User: The target is ApaG, a Co2+/Mg2+ efflux protein from Alteromonadaceae, or possibly one domain of it: MTLADDIKISVVTQLLENQSVPAENRYAFAYTIHMRNLSHYTVQLRNRYWQITNGNNKTHEVSGAGVVGEEPILEPNGEYTYTSGAVLDTPVGSMQGHFEFEDPTGNMFLVPVPIFSFIKANSVN

The starting design is a 67-residue minibinder: MEIIIRRRNGEEEVYRDVNPEQVKEAYRIALESLGFPVSEEDLDELAAKFLRQAEREGDRYKWVVRQ

Predicted structure:
């Protein structure tokens, strides 16, 4: 049982029709991530890492400090929500990766984000 | 649920009884700041999905959005 097990993450995605140009193979998606700290420790988000995979199994990586210019602190039972975007060259794809948090003693730990999908709602017809 | 909007002029608007229009405004600000301006139709769908997920998860989300 690890501190990472107590950091709960959920994700919602949405195609941004206004920012997508299918004729140019450009599909913009928003993703909203919700974090909840169920542990008894205050933790701080320090880094993110993403693998983004398109509908042709081509993957690229994104990494950096924080999220949306923030390194949020999550107190016990604290929550943090943010939205960001991704541009794919196919109407479906997926994302996975992890966040890196710092505990109260300065030790770093990874919280994996299970793979989640970008799907244009009508692609299954 | 709580949405906090920090405006460019330094004002901070705090909403604790969140309605769909406040969720749309949070999305508009967040996405426009990333270069993703959105239509009203996209915002309607984003807000609906956000609120359905918040309801399923106990409506405890805290979203801080910086203009």
């Amino acid at each position: 049982m690890t501190l990472a097990d107590d950091i709960k993450i959920s994700v919602v995605t949405q195609l941004l029709e206004n920012q997508s140009v299918p004729a140019e193979n450009r599909y913009a998606f928003a993703y909203t991530i919700h974090m909840r700290n169920l542990s008894h420790y205050t933790v701080q988000l320090r880094n993110r890492y993403w693998q983004i995979t398109n509908g042709n199994n081509k993957t690229h990586e994104v990494s950096g400090a924080g999220v949306v210019g923030e390194e949020p602190i999550l107190e016990p039972n604290g929550e943090y929500t943010y939205t960001s975007g991704a541009v794919l060259d196919t109407p479906v794809g997926s994302m996975q990766g992890h966040f890196e948090f710092e505990d109260p003693t300065g030790n770093m730990f990874l919280v994996p984000v299970p793979i989640f999908s970008f799907i244009k709602a009508n692609s299954v017809n | 649920m709580e949405i906090i909007i920090r405006r460019r002029n330094g004002e901070e608007e705090v909403y604790r009884d969140v309605n769909p229009e406040q969720v749309k405004e949070a999305y508009r600000i967040a996405l426009e700041s990333l270069g993703f301006p959105v239509s009203e139709e996209d915002l309607d769908e984003l807000a609906a999905k956000f609120l359905r997920q918040a309801e399923r998860e106990g409506d405890r989300y805290k979203w801080v959005v910086r203009q």

Where does it sit?

Reply: It lies across target strands carrying V12 and Q14, A28 to R36, and E79 to V87, and reaches L16 and the short helix from E17 to Q19. The binder's first helix and following loop cover a largely nonpolar patch around target L16, A30 and V87. Its second helix crosses target Q14, and its third strand runs beside target T81. All structures and binding effects here are computed, not measured, and may be mistaken.

User: What does L46V do in the binder's second helix?

Reply: It is predicted to impair binding. Valine still rests against target Q14, as leucine does, but binder K49 loses its hydrogen bond to Q14 and binder F50 leaves target H34. Despite a new bond from binder Y61 to target S10, the shorter side chain may support this helix less well.

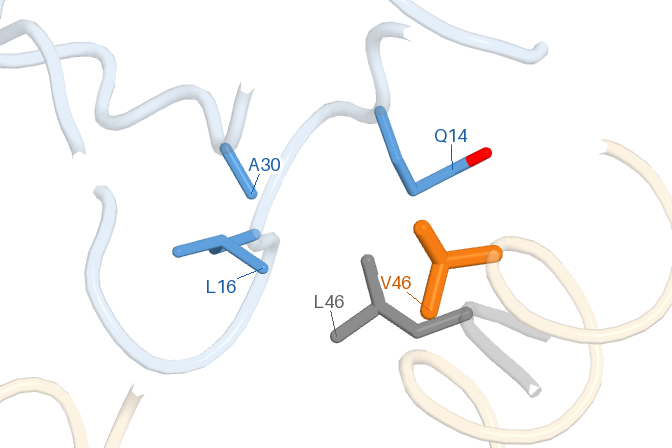
L46V near target Q14, L16 and A30, with the old side chain gray, the new one orange and target residues blue. Each close-up shows one of several predicted models, with close polar atoms joined by dashes; the description keeps to bonds found in a majority of the models.

User: And F50Y+R60Q, in that helix and the loop after it?

Reply: This mutant scores below the starting design. The ring at binder position 50 keeps target T32 but trades H34 for T81. Glutamine gives up the salt bridge from binder R60 to target E79, although it also removes a positive charge near target R36, which now pairs with binder D59. Binder D42 loses a hydrogen bond to the target N18 backbone too. This mutant alone cannot apportion the cost.

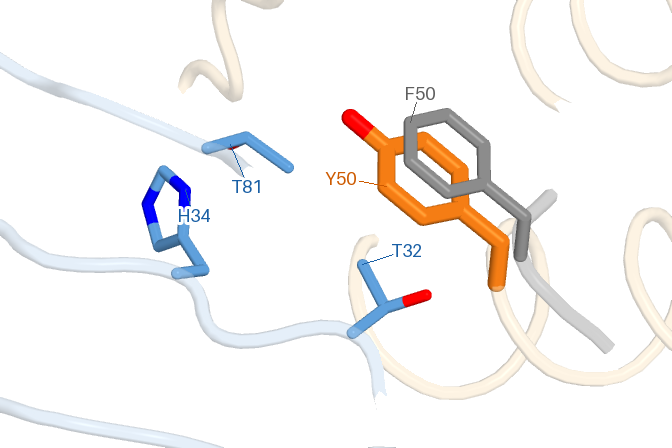
The F50Y substitution of the double mutant, with target T32, H34 and T81.

User: What about F50Y by itself?

Reply: Predicted affinity is about unchanged, so F50 stays. Tyrosine leaves target T32 and H34 and only grazes T81, so those particular contacts seem dispensable. The double mutant's loss therefore probably comes from R60Q or from the combination.

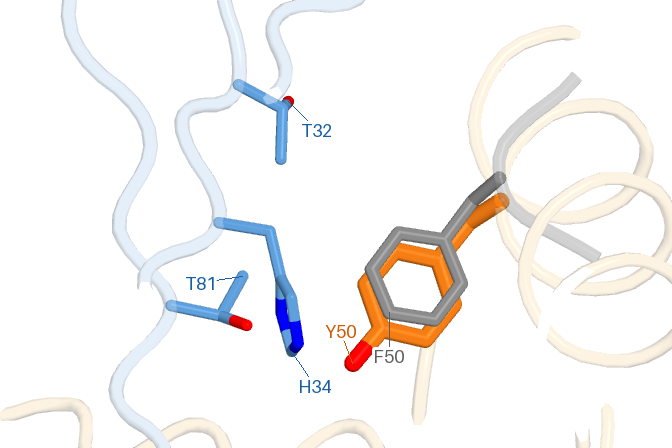
F50Y alone, with target T32, H34 and T81.

User: How does V64Q fare in the third strand?

Reply: It ranks lower. Both side chains merely brush target T81, and binder K62 even gains a backbone hydrogen bond to that residue, so the contacts do not explain the result. Valine's preference for strands may matter.

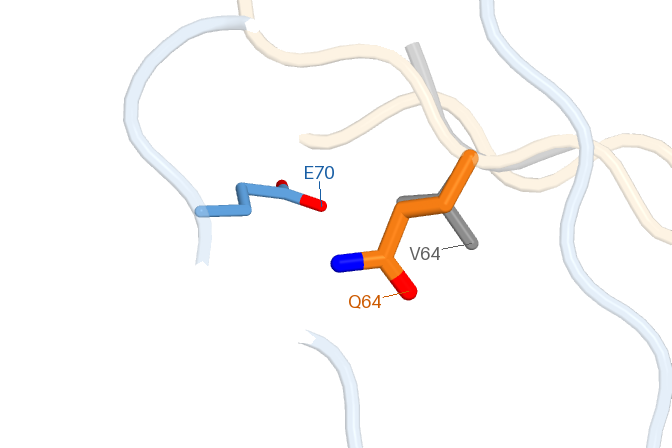
V64Q, with target E70.

User: What happens with D42H, early in the second helix?

Reply: The predicted effect is strongly negative, and the binder can no longer be placed reliably on the target. The aspartate lies against target L16 and hydrogen-bonds to the backbone of E17 and N18. A small carboxylate suits the exposed backbone NH groups at the start of a helix, and a bulkier, mostly neutral histidine probably cannot replace it.

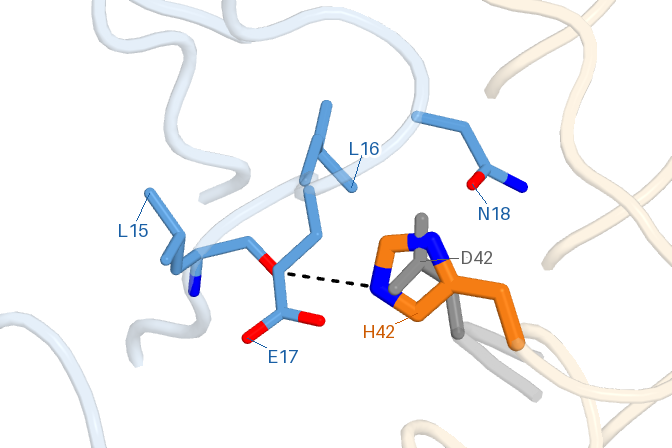
D42H, with target L15, L16, E17 and N18.

User: And D59N, in the loop before the third strand?

Reply: D59N is predicted to improve binding, and this mutant becomes the current lead. Neither residue keeps a consistent contact with the target, so the reason is unclear. Removing a negative charge could help against an acidic target, or asparagine could suit the loop's shape.

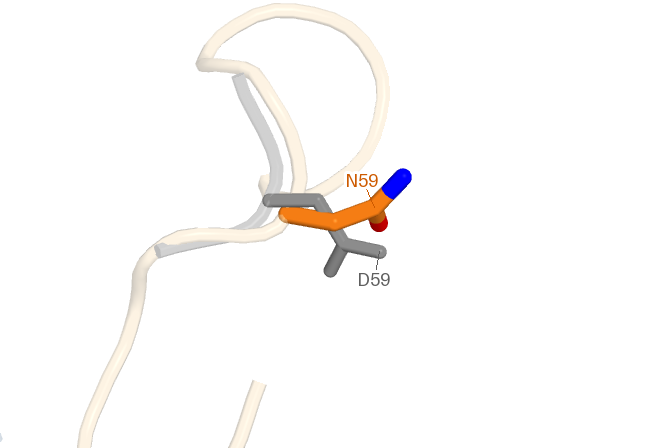
D59N, with no target residue close enough to draw.

User: What does Y61R do in the same loop?

Reply: Predicted affinity is lower than for the current lead. Arginine keeps tyrosine's contact with target H34 and adds a backbone hydrogen bond to E79. Farther away, binder P37 gains a bond to target N18, but binder S39 slips off N18 and D42 off L16 and E17. The aromatic ring may help seat the binder as a whole.

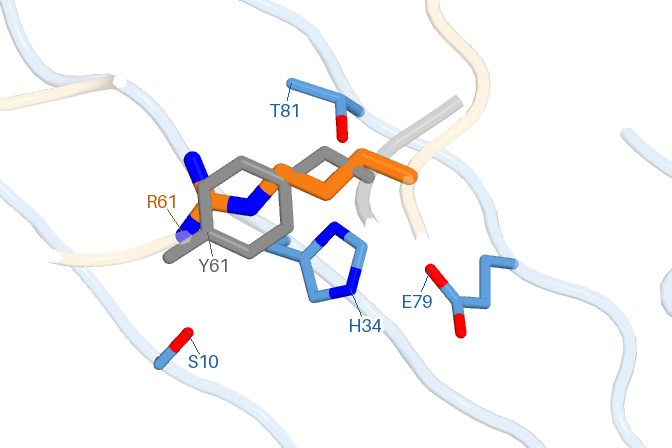
Y61R, with target S10, H34, E79 and T81.

User: How about F50M?

Reply: It scores far below the current lead. Methionine touches target T32 and H34 just as phenylalanine does, and new contacts appear from binder R6 to target E70 and from binder V64 to target Y80 and T81. None of that accounts for the drop. Since tyrosine is tolerated, a rigid aromatic ring may be what matters, perhaps for the binder's own packing.

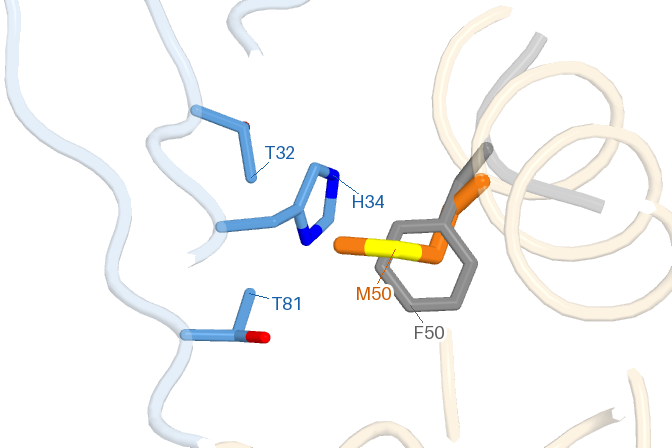
F50M, with target T32, H34 and T81.

User: What is the effect of E45K in the second helix?

Reply: The predicted effect is positive, and E45K joins D59N in the current lead. Glutamate hydrogen-bonds to target Q14. Lysine gives up that bond but still lies along Q14, and it forms a salt bridge with target E17. Replacing a like charge with an opposite one near E17 plausibly explains the gain.

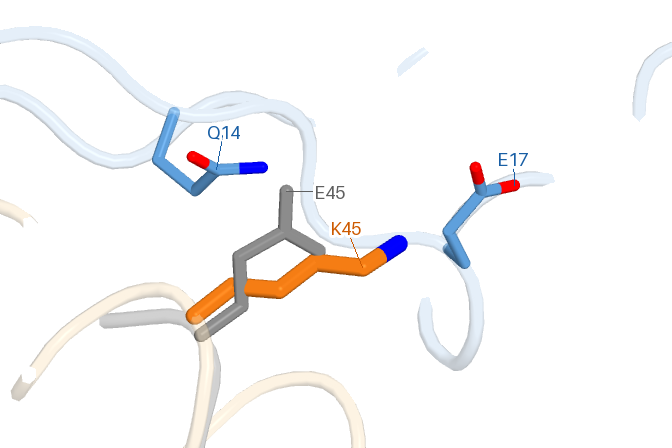
E45K, with target Q14 and E17.

User: And S39Q, in the loop between the helices?

Reply: This mutant ranks lower. Serine and glutamine both touch target N18, and binder L31 gains a contact with target L16, so no lost interaction explains it. Serine often caps the start of a helix, and glutamine may do that less well for the binder's second helix.

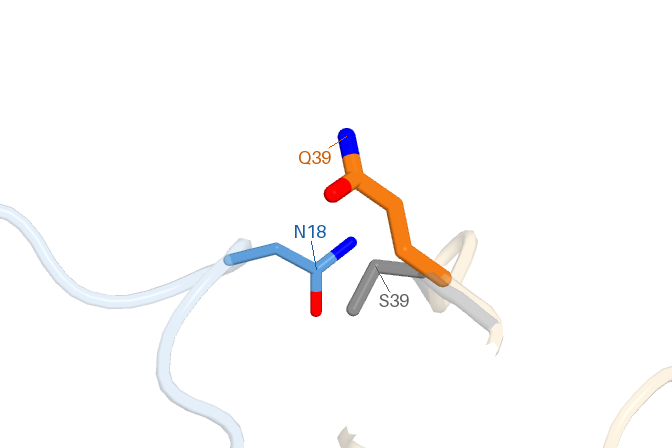
S39Q, with target N18.

User: What does L46F do?

Reply: It is predicted to impair binding severely. Phenylalanine keeps target Q14, adds a backbone hydrogen bond to it and reaches L16. However, amid other gains, binder L31 leaves target A30 and T83, and binder F36 loses G85. The larger ring seems to displace its neighbors from the nonpolar patch. With valine also unfavorable, leucine looks the best fit of the three.

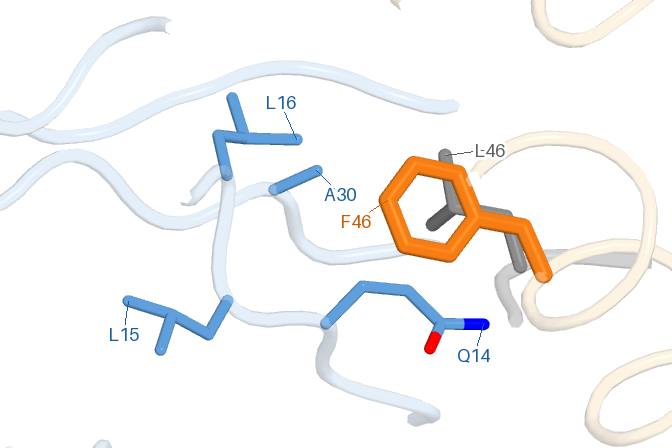
L46F, with target Q14, L15, L16 and A30.

User: What about R6K+W63F, in the first and third strands?

Reply: The pair scores above the current lead, and both substitutions are carried forward. Binder R6 has no lasting target contact in the preceding lead, whereas lysine forms a salt bridge with target E70. Phenylalanine retains tryptophan's contacts with target T81 and T83 and adds Y82. Binder V64 now meets target Y80 and pairs its backbone with T81, and binder Y61 bonds to E79, while binder L31, F50 and K62 lose side contacts. The smaller ring may let the strands sit closer, but neither substitution can be credited alone.

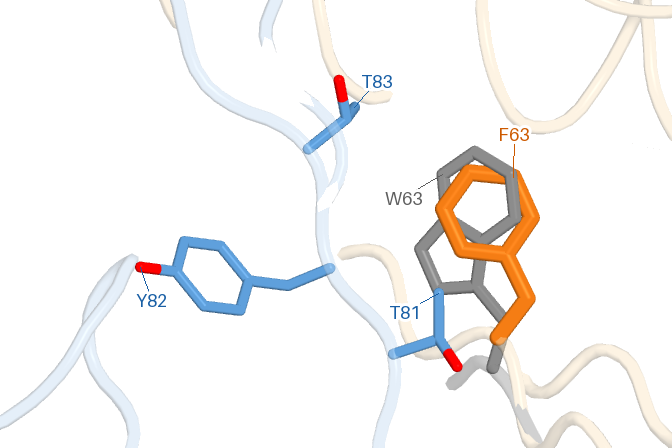
The W63F substitution of the double mutant, with target T81, Y82 and T83.

User: How does K49D fare in the second helix?

Reply: Predicted affinity is lower. Lysine hydrogen-bonds to target Q14 and the T13 backbone, while aspartate hardly reaches Q14. Binder Q53 also loses target V12, and binder E57 its bond to S10. The site appears to need a long hydrogen-bond donor, and aspartate is short and an acceptor.

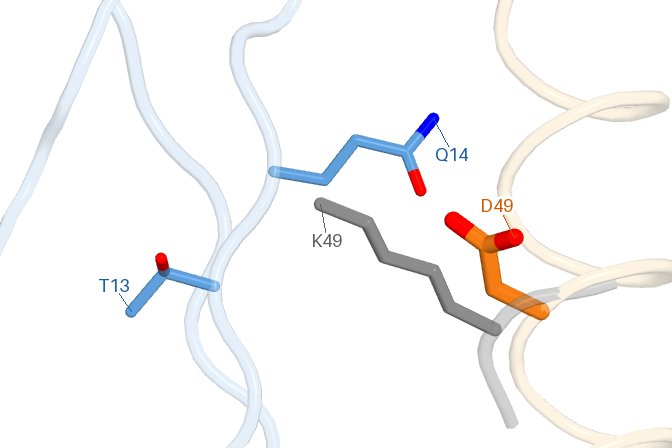
K49D, with target T13 and Q14.

User: And P37N, between the helices?

Reply: It ranks about level with the current lead, which keeps P37. Asparagine loses proline's snug contact with target Q19 but preserves the hydrogen bond to it. That bond comes from the binder's backbone, which may be why the side chain can change.

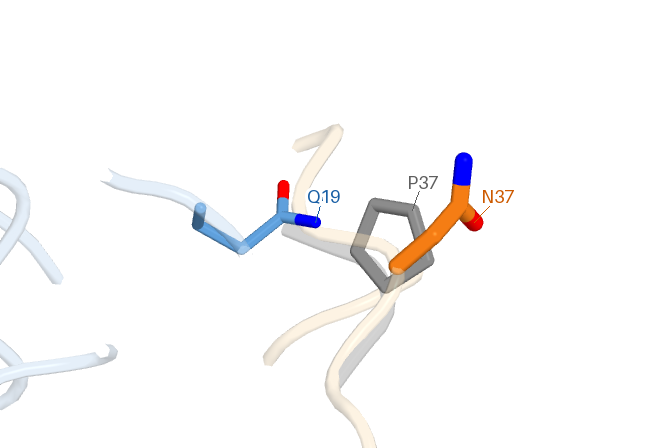
P37N, with target Q19.

User: What happens with K45E+F63W?

Reply: Restoring these starting residues has a strongly negative predicted effect. Glutamate regains its hydrogen bond to target Q14, and tryptophan loses Y82. Binder F36 also leaves target A28, D42 leaves E17, and binder E57 loses S10. Binder K45 has no salt bridge to E17 in the current lead, so any benefit from it may reflect general charge balance. The result supports keeping K45 and F63 together without showing which matters more.

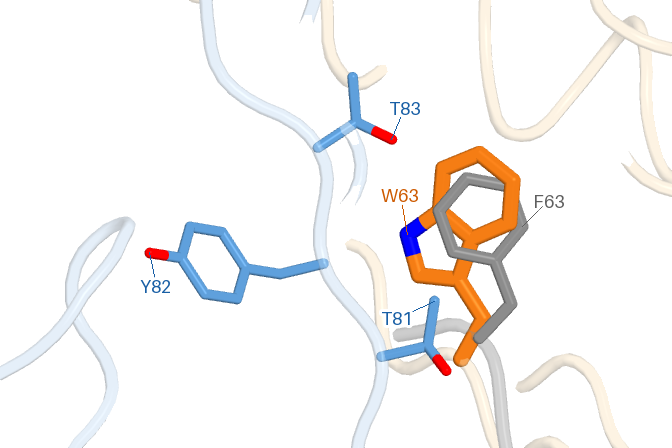
The F63W substitution of the double mutant, with target T81, Y82 and T83.

User: And L31E+K62D, in the first helix and third strand?

Reply: This mutant ranks far lower, with no dependable placement on the target. In the current lead, binder L31 sits against target A30, and binder K62 pairs its backbone with target T81. Glutamate would put a charge into the nonpolar patch, while aspartate favors strands poorly and would lie near the acidic target E79. Either or both could be responsible.

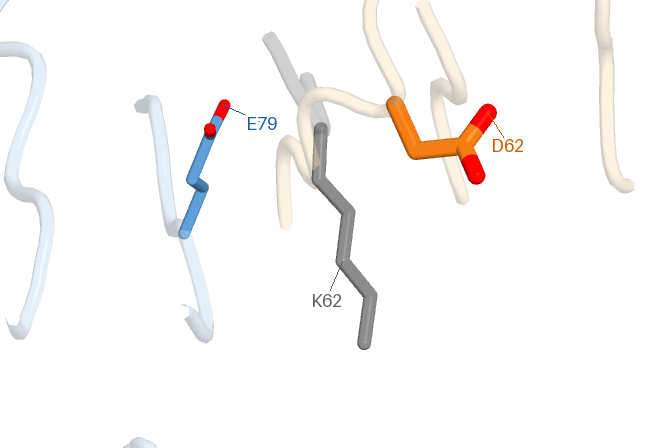
K62D near target E79, with the double mutant laid onto the current lead's pose.

User: Which design is best overall?

Reply: The one carrying R6K+E45K+D59N+W63F ranks far above the start in predicted binding, and its interface is modelled with confidence.

Its sequence is: MEIIIKRRNGEEEVYRDVNPEQVKEAYRIALESLGFPVSEEDLDKLAAKFLRQAEREGNRYKFVVRQ

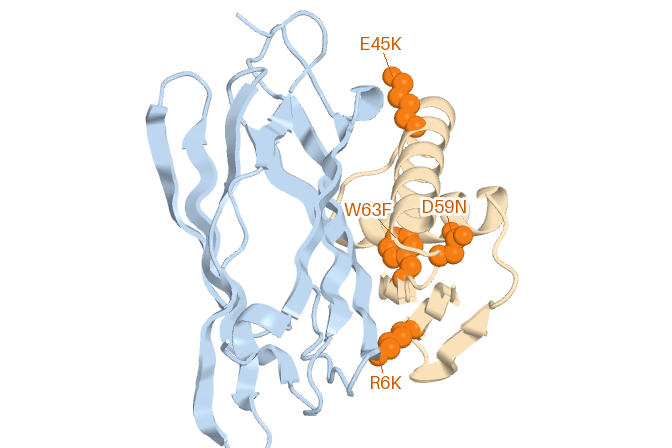
The final complex, with the target pale blue, the binder pale orange and side chains that differ from the start as orange spheres.

User: What does this target want from a binder?

Reply: The predictions favor nonpolar cover for target L16, A28, A30 and V87, supplied by binder L31, F36 and V38, though only L31 is varied here, and only in a pair. They favor a small acceptor, binder D42, against the backbone of target E17 and N18, with serine nearby at binder position 39. Around target Q14, they favor a medium-sized leucine at binder position 46, a long donor at 49 and lysine over glutamate at 45.

Near target T32 and H34, aromatic rings are preferred at binder positions 50 and 61. The best model also pairs the binder's third strand with target T81, using K62, F63 and V64, and offers K6 and R66 to target E70. Neutral asparagine is favored over aspartate at binder position 59, while position 37 tolerates asparagine.

The predictions disfavor extra bulk at binder positions 42 and 46, shrinking 46, flexible replacements for the rings at 50 and 61, and added acidic residues facing this site. More contacts alone do not ensure higher predicted affinity.